The target is the bacterial enzyme KdsC, a 3-deoxy-D-manno-octulosonate 8-phosphate phosphatase.

Target sequence: MADLAEPLHRVKARAAKIRLAAFDVDGVLTDGSLILGDRGEQFKVFHTHDGQGLTMLREAGLHIAVISGRSSAAVEERMADLGIRYVYQGASDKLSIFNALLRELGLSAEQAAFMGDDVPDLPVMIRAGLAVAVADAHYLVCQHAHWRTRHPGGCGAVRELCELLLDAQGALANLYDRYLR

Starting minibinder sequence: MKKVIKELKKLLKKAKSKKNKKAVKLLIARAKRYAKIDKKHKKYYNKNAKKLTKEEKKLLIDTNRNAMIRILRRLMNALRRAIARDNARRRAQ

The two are predicted to dock like this:
Amino acid sequence: MADLAEPLHRVKARAAKIRLAAFDVDGVLTDGSLILGDRGEQFKVFHTHDGQGLTMLREAGLHIAVISGRSSAAVEERMADLGIRYVYQGASDKLSIFNALLRELGLSAEQAAFMGDDVPDLPVMIRAGLAVAVADAHYLVCQHAHWRTRHPGGCGAVRELCELLLDAQGALANLYDRYLR
Amino acid sequence: MKKVIKELKKLLKKAKSKKNKKAVKLLIARAKRYAKIDKKHKKYYNKNAKKLTKEEKKLLIDTNRNAMIRILRRLMNALRRAIARDNARRRAQ
Repeated sequence: MADLAEPLHRVKARAAKIRLAAFDVDGVLTDGSLILGDRGEQFKVFHTHDGQGLTMLREAGLHIAVISGRSSAAVEERMADLGIRYVYQGASDKLSIFNALLRELGLSAEQAAFMGDDVPDLPVMIRAGLAVAVADAHYLVCQHAHWRTRHPGGCGAVRELCELLLDAQGALANLYDRYLR
Repeated sequence: MKKVIKELKKLLKKAKSKKNKKAVKLLIARAKRYAKIDKKHKKYYNKNAKKLTKEEKKLLIDTNRNAMIRILRRLMNALRRAIARDNARRRAQ
């Protein structure tokens, strides 16, 4: 019972169906650190490899969303830079946001991936078609994930999922060939 | 966002240093940008998200609006404290 992670071929089969990739922010796109200024600023540290992965995912036509319980201007600025339109901050009920987004997009939960790190992510993760835990996620999140990344949050975990999705859908090799010419 | 902008304009009148005046003016500019974003979100969901119920549209619109308001109020409250400290310091001199 200690290892509930699925074999890689099943993870790839789930990944092949994904049309929406949704992410928590703190502890997923960041390492979970809170850096607060004395004028109310919230500073976030994002990883550039994650940004490139998200850009490639968007260009491949997958929908991207972020669903965060916190609110910060840094997240708004970063998502705008990445061209990510579905940004929901201050979401105390992440599942309701997730379900409404699925309805808008005409997708089933089986067609959505969710990457999380902590207990508030569980209601979405137990319902998503592909639930992904970052390497340093809470143990309960890891137990309920289909796949666990090698990298921790804020250190390339998001990039790993982006590449898994692109690879499972046959888009990764062709995309990288563009850069190797 | 109108209410927050009104409160910020009142706060600007209380700010005495160039530094604090500039910080409040920058926050007013951010609030105006957020008002434009809110208007675009409402327009998008009212015209383009036809499969959503009225409640789902409200949820998505309000979540974005409330997050932006929360960001603005956190920054405004920090500025309010900084201005109050500066004003108290000036009275003590």

Every structure and every effect on binding described here is a computational prediction, not a measurement.

## Mutant 1: K19H + E56F + L75R

The K19H + E56F + L75R mutant is predicted to bind far less tightly than the starting design, which remains the current lead. In the starting binder, K19 on helix 2 sits near the like-charged target R39. On helix 3, E56 rests against target A100 and forms a salt bridge with target R103, while L75 lies against target G40.

The mutant cannot be placed reliably on the target, so its contacts are unknown. Phenylalanine cannot keep the salt bridge, which makes E56F a reasonable suspect, but any of the three substitutions could contribute.

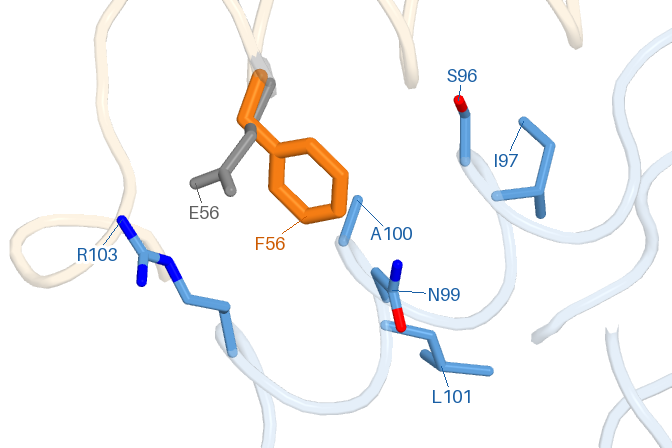
E56F overlaid on the starting pose near target A100 and R103, with the old side chain in gray, the new one in orange and target residues in blue. Each close-up shows one of several predicted models, with close polar atoms joined by dashes; some don't hold up in repeat predictions, and the text doesn't count them.

## Mutant 2: T63I + A67N + A78E

With T63I + A67N + A78E, all on helix 3, predicted binding drops, and the current lead stays. Binder T63 sits against target Y88 and I97; isoleucine keeps both and also reaches target Q89, G90 and A91. Binder N67 retains alanine's contact with target Q89 and adds hydrogen bonds to target S71 and E76.

Binder E78 still meets target R39, as alanine does, but brings a negative charge close to target E41. Elsewhere, binder I71 loses target S71 and binder L75 loses target G40. Repulsion or a slightly displaced helix may outweigh the added contacts.

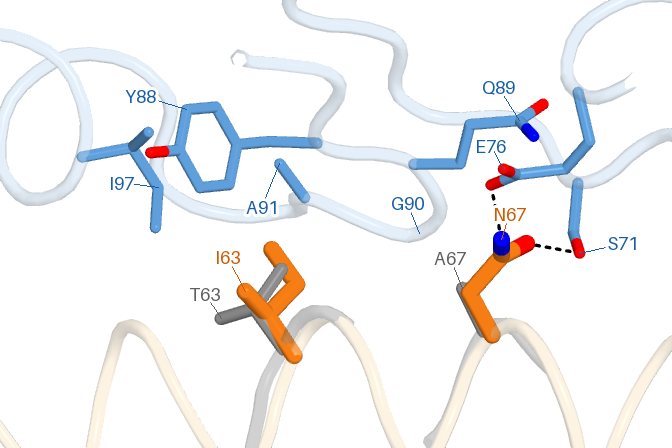
T63I and A67N among target S71, E76, Y88, Q89 and I97.

## Mutant 3: T63F

In the model, T63F appears to leave the binder much worse at binding, so it is discarded. Threonine's small side chain fits against target Y88 and I97, whereas the phenylalanine mutant has no dependable bound structure. The likely explanation is that this part of helix 3 lies too close to the target to admit an aromatic ring.

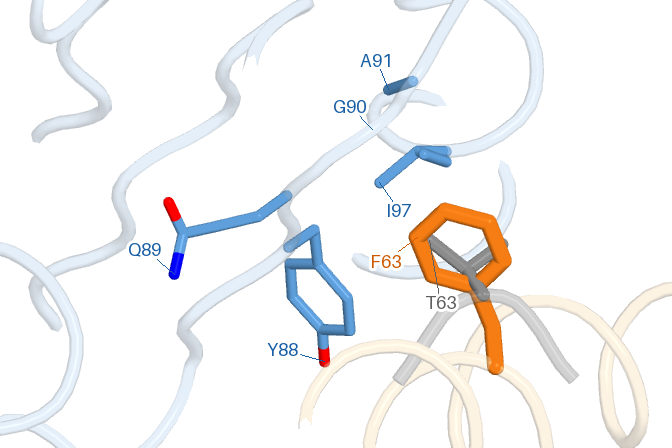
T63F beside target Y88, Q89, G90, A91 and I97.

## Mutant 4: R30V + A67G

Introducing R30V + A67G lowers predicted affinity, and neither substitution is kept. Binder R30 on helix 2 forms a salt bridge with target E77, while the short, neutral valine makes no lasting contact. On helix 3, glycine removes the methyl group that rests on target Q89 and only grazes that residue and target S71. Glycine also tends to destabilize helices, so either substitution could account for the loss.

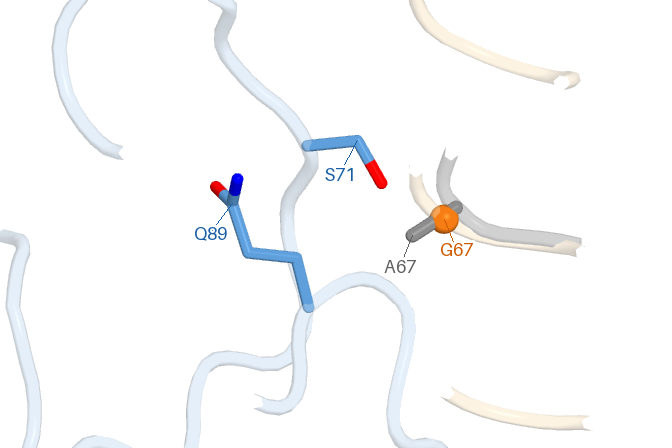
A67G next to target S71 and Q89.

## Mutant 5: K51R + L75Q + A82E

With K51R + L75Q + A82E, affinity is expected to increase, and this mutant becomes the current lead. In the binder loop between helices 2 and 3, K51 only brushes target R103. Arginine lies against target R103, E104 and G106 and donates a hydrogen bond to the backbone of E104. The neighboring binder L52 also gains contact with target A100.

On helix 3, binder Q75 preserves leucine's contact with target G40, and E82 just reaches target R39, where alanine has no steady partner. Better anchoring of the loop at the end of a target helix is a plausible source of the gain, although the three substitutions are not tested separately.

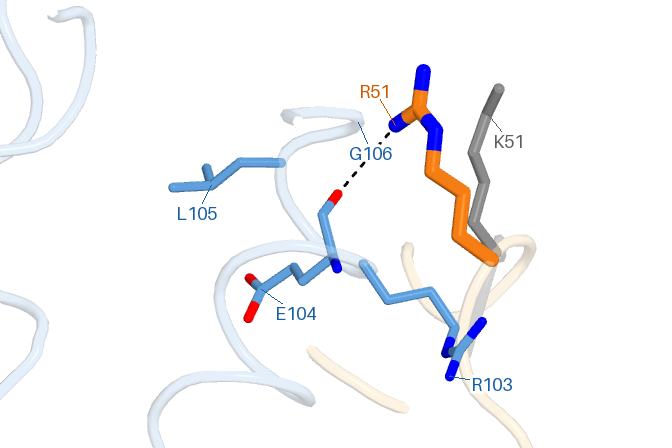
K51R alongside target R103, E104, L105 and G106.

## Mutant 6: L60F

Taken alone, L60F is predicted to make binding far weaker than in the current lead, and it is dropped. Binder L60 on helix 3 nestles against a hydrophobic patch formed by target Y88, I97 and A100. With phenylalanine, no convincing binding arrangement emerges. Both side chains are hydrophobic, so the problem is probably shape: a broad, rigid ring may not fit where leucine does.

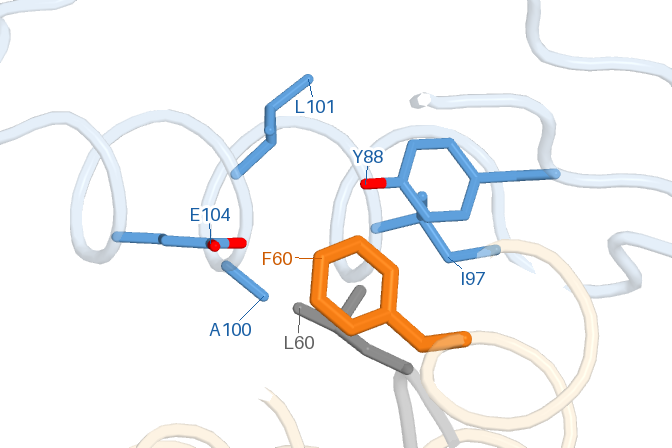
L60F with target Y88, I97, A100, L101 and E104.

## Mutant 7: R30E + Y44H

Modelled binding falls with R30E + Y44H, both on helix 2, leaving the current lead unchanged. In that lead, binder R30 only skims target A73 and E77. Glutamate makes no stable contact, and its charge is presumably unwelcome near target E77.

Binder Y44 leans on target R85 and hydrogen-bonds to target E104. The smaller histidine keeps the hydrogen bond but loses the packing, and binder Q75 also slips off target G40. The cost may come from either position or both.

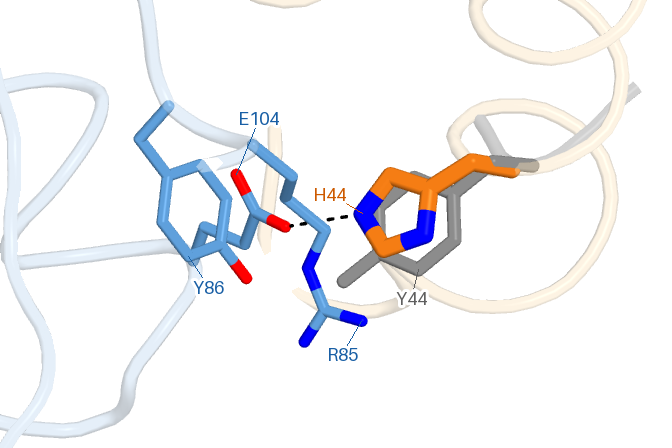
Y44H near target R85, Y86 and E104.

## Mutant 8: Y34H

Y34H appears, in the model, to make the binder far worse at engaging the target, and it is not retained. Binder Y34 on helix 2 has only glancing contact with target A73 and E76. Histidine settles against target E76, as does binder M68, while binder R74 loses its hydrogen bond to the backbone of target S71.

These modest shifts do not explain so large a drop. A residue with little direct contact can still be sensitive to substitution.

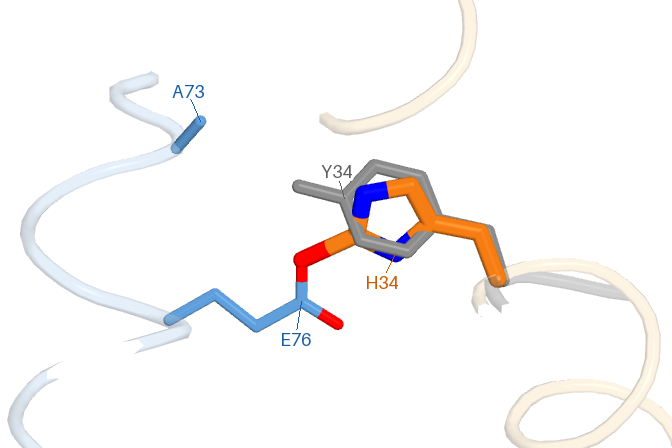
Y34H beside target A73 and E76.

## Mutant 9: E55A + A67S + Q75E

Introducing E55A + A67S + Q75E on helix 3 keeps computed affinity about the same, so the current lead stands. Binder position 55 has no persistent target contact before or after. Binder S67 maintains contact with target Q89 and adds a hydrogen bond to target S71, and binder E75 meets target G40 just as glutamine does.

The new hydrogen bond brings no evident net benefit, perhaps because polar groups give up bonds to water to form it. Opposing effects among the substitutions could also cancel.

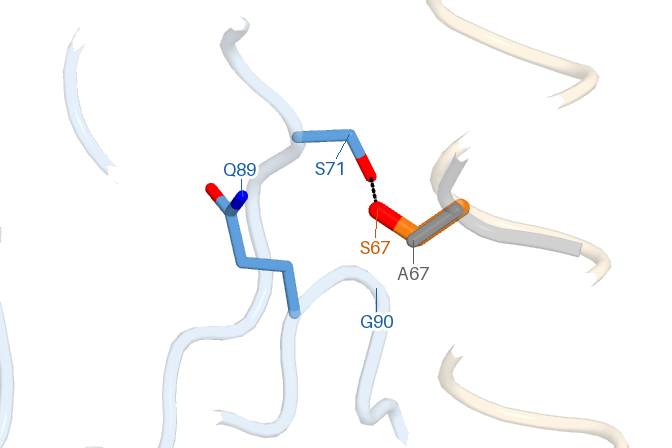
A67S with target S71, Q89 and G90.

## Mutant 10: R30I + E56S + L60I

Given R30I + E56S + L60I, affinity is expected to decrease sharply, and the mutant is set aside. In the current lead, binder R30 lightly contacts target A73 and E77, binder E56 pairs with target R103, and binder L60 covers target Y88, I97 and A100.

The mutant's position on the target is too uncertain to assign contacts. Serine cannot form the salt bridge, and isoleucine branches closer to the backbone than leucine, so neighboring supports on helix 3 may fail together. The share of each substitution is unknown.

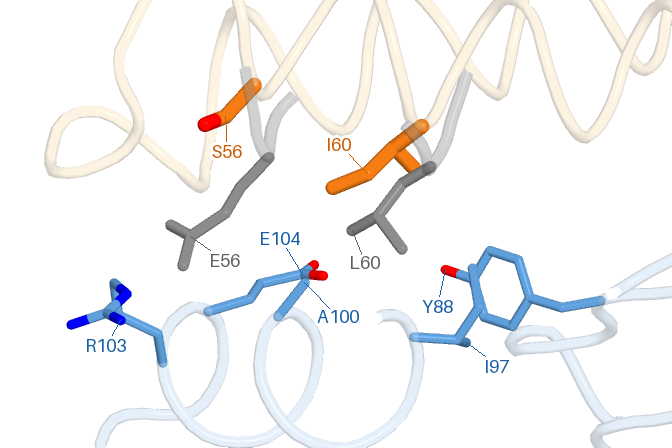
L60I and E56S overlaid on the current lead's pose, near target Y88, I97, A100 and R103.

## Mutant 11: N46G + R51K + Q75P

The N46G + R51K + Q75P mutant is predicted to bind less tightly than the current lead and is not carried forward. Binder position 46 on helix 2 has no steady target partner in either form. In the loop, lysine loses arginine's hydrogen bond to the target E104 backbone and only brushes target R103 and G106.

On helix 3, proline trades firm contact with target G40 for faint contact with target R39 and G40, although binder E82 gains a salt bridge to R39. Glycine and proline both disfavor helices, so a weakened scaffold is as plausible a cause as the looser loop.

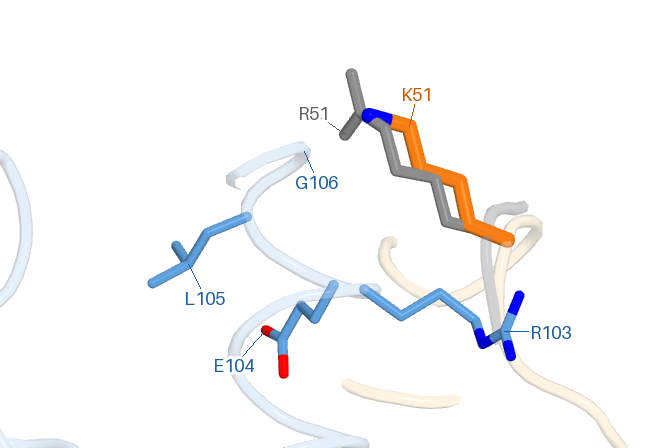
R51K near target R103, E104, L105 and G106.

## Mutant 12: Y45I + L79S

With Y45I + L79S, predicted binding rises, and both substitutions join the current lead. Binder Y45 on helix 2 hydrogen-bonds to target Y88 and E104, which isoleucine scarcely reaches. On helix 3, binder L79 rests on target R39, and serine keeps only a trace of that contact.

The gains appear at neighboring positions: binder H41 now packs against and hydrogen-bonds to target Y88, and binder E82 settles onto target R39. Smaller side chains may let their neighbors sit better, though neither substitution can be credited alone.

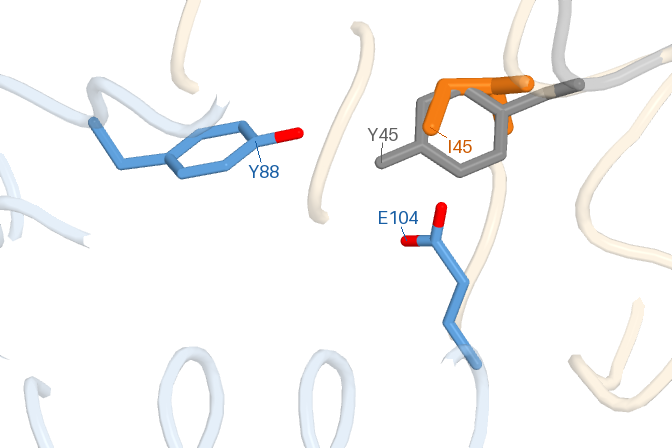
Y45I beside target Y88 and E104.

## Mutant 13: E56D + R70K + I71R

In the model, E56D + R70K + I71R on helix 3 leaves binding much poorer, and the current lead stays. Binder D56 preserves the contact with target A100 and the salt bridge to target R103. Binder R70 hydrogen-bonds to target S71, but lysine finds no lasting partner.

Binder R71 keeps isoleucine's contacts with target S71, S72 and A73 and adds a hydrogen bond to S71, as does the backbone of binder A67. Meanwhile, binder H41 loses its packing against target Y88. Placing a charge where isoleucine sits could be costly, but the contacts alone do not account for the size of the loss.

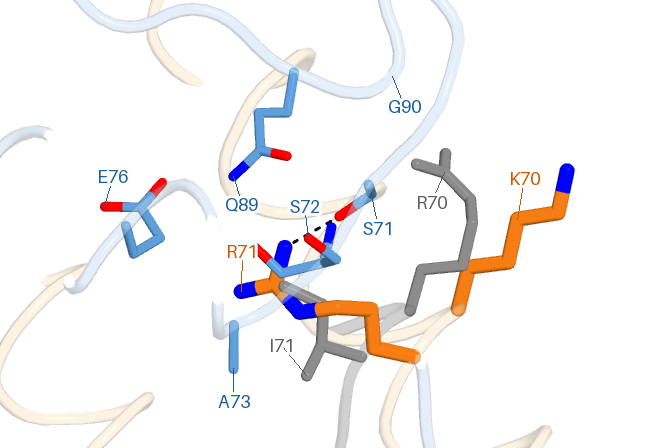
I71R and R70K near target S71, S72, A73 and E76.

## Mutant 14: L52R

Introducing L52R into the binder loop reduces expected affinity, so leucine stays. Binder L52 lies against target A100, R103 and E104, whereas arginine holds no steady contact. Leucine probably suits the alanine and the nonpolar stems of the two charged side chains, while arginine may prefer solvent.

The effects also spread. Binder N20 and Y44 lose hydrogen bonds to target R39 and Y86, respectively, and binder A49 leaves target E104. New packing by binder Y34 and L60 apparently does not compensate.

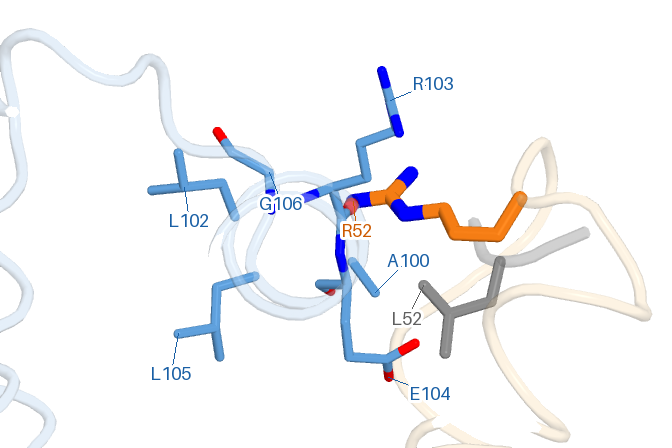
L52R alongside target A100, R103 and E104.

## Mutant 15: N64R

With N64R, affinity is expected to increase, and the substitution enters the current lead. Binder N64 on helix 3 hardly reaches target E76, V87 and Y88. Arginine forms a salt bridge with target E76, hydrogen-bonds to the backbone of target R85, and lies along target V87 and Y88. Binder R30 also gains packing against target A73.

Here the gain belongs to a single substitution. Arginine seems to suit the site because its long stem covers nonpolar surface while its charged tip reaches both an acid and a backbone carbonyl.

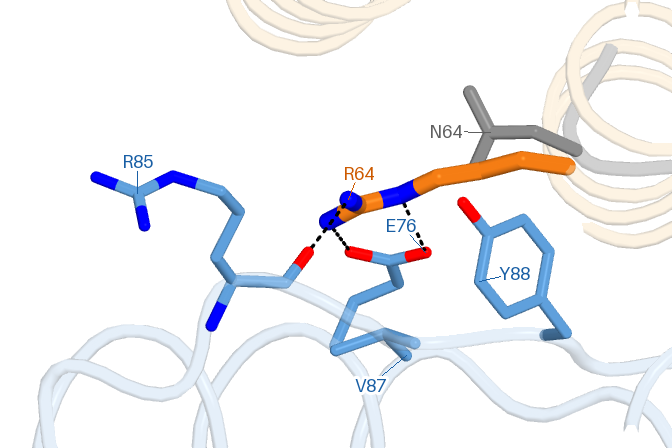
N64R among target E76, R85, V87 and Y88.

## Mutant 16: R51K

With R51K alone, modelled binding holds steady, and the current lead keeps its arginine. Binder R51 rests against target R103 and G106 and hydrogen-bonds to the target E104 backbone. Lysine packs against E104 instead and, unlike in mutant 11, preserves that hydrogen bond. In this background either long, basic side chain seems adequate, which cautions against attributing the outcomes of mutants 5 and 11 to position 51 alone.

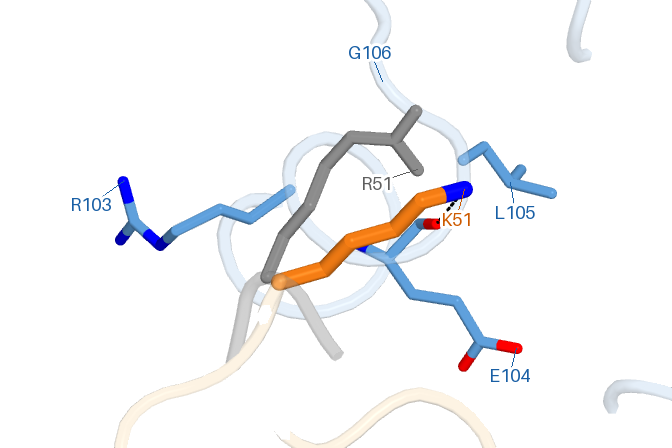
R51K with target R103, E104, L105 and G106.

## The resulting design

The best design overall is mutant 15, which carries Y45I + K51R + N64R + L75Q + L79S + A82E and is predicted to bind far better than the starting design.

Final sequence: MKKVIKELKKLLKKAKSKKNKKAVKLLIARAKRYAKIDKKHKKYINKNAKRLTKEEKKLLIDTRRNAMIRILRRQMNASRREIARDNARRRAQ

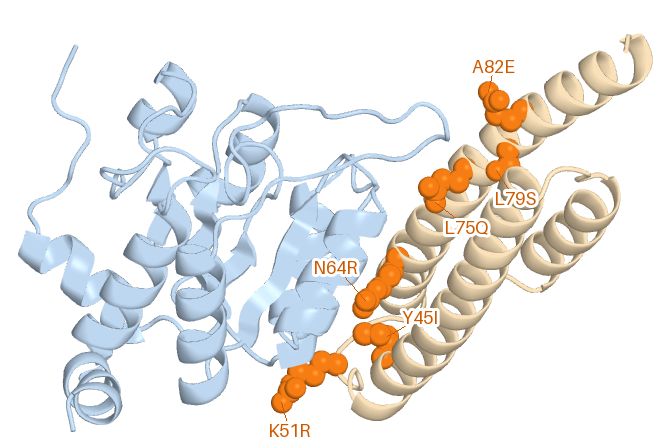
The whole final complex, with the target in pale blue, the binder in pale orange and side chains that differ from the start as orange spheres.

## What the predictions favor

The predictions favor a closely fitted core on binder helix 3, with L59, L60 and T63 covering the target surface around Y88, I97 and A100. Leucine at binder position 60 and the small threonine at 63 suit this surface, and phenylalanine at either is strongly disfavored. Farther along, binder position 67 appears to accept alanine or serine against target Q89, and the nonpolar binder I71 covers target S71 to A73.

Around that core, complementary charges are favored. Arginine at binder position 64, reaching target E76, is the best-supported gain, and an acid at binder position 56 pairs with target R103. The binder loop does best with leucine at 52 and either arginine or lysine at 51. On binder helix 2, tyrosine is much preferred to histidine at 34, while H41 meets target Y88 and Y44 meets target R85 and Y86. Smaller residues at binder positions 45 and 79 help as a pair.

The predictions argue against aromatic bulk at binder positions 60 and 63 and against arginine at 52. Less directly, through combined mutants, they also discourage glycine or proline within the helices, removal of the acid at 56, and a charge at 71. Added contacts seem to help only when the surrounding fit is preserved.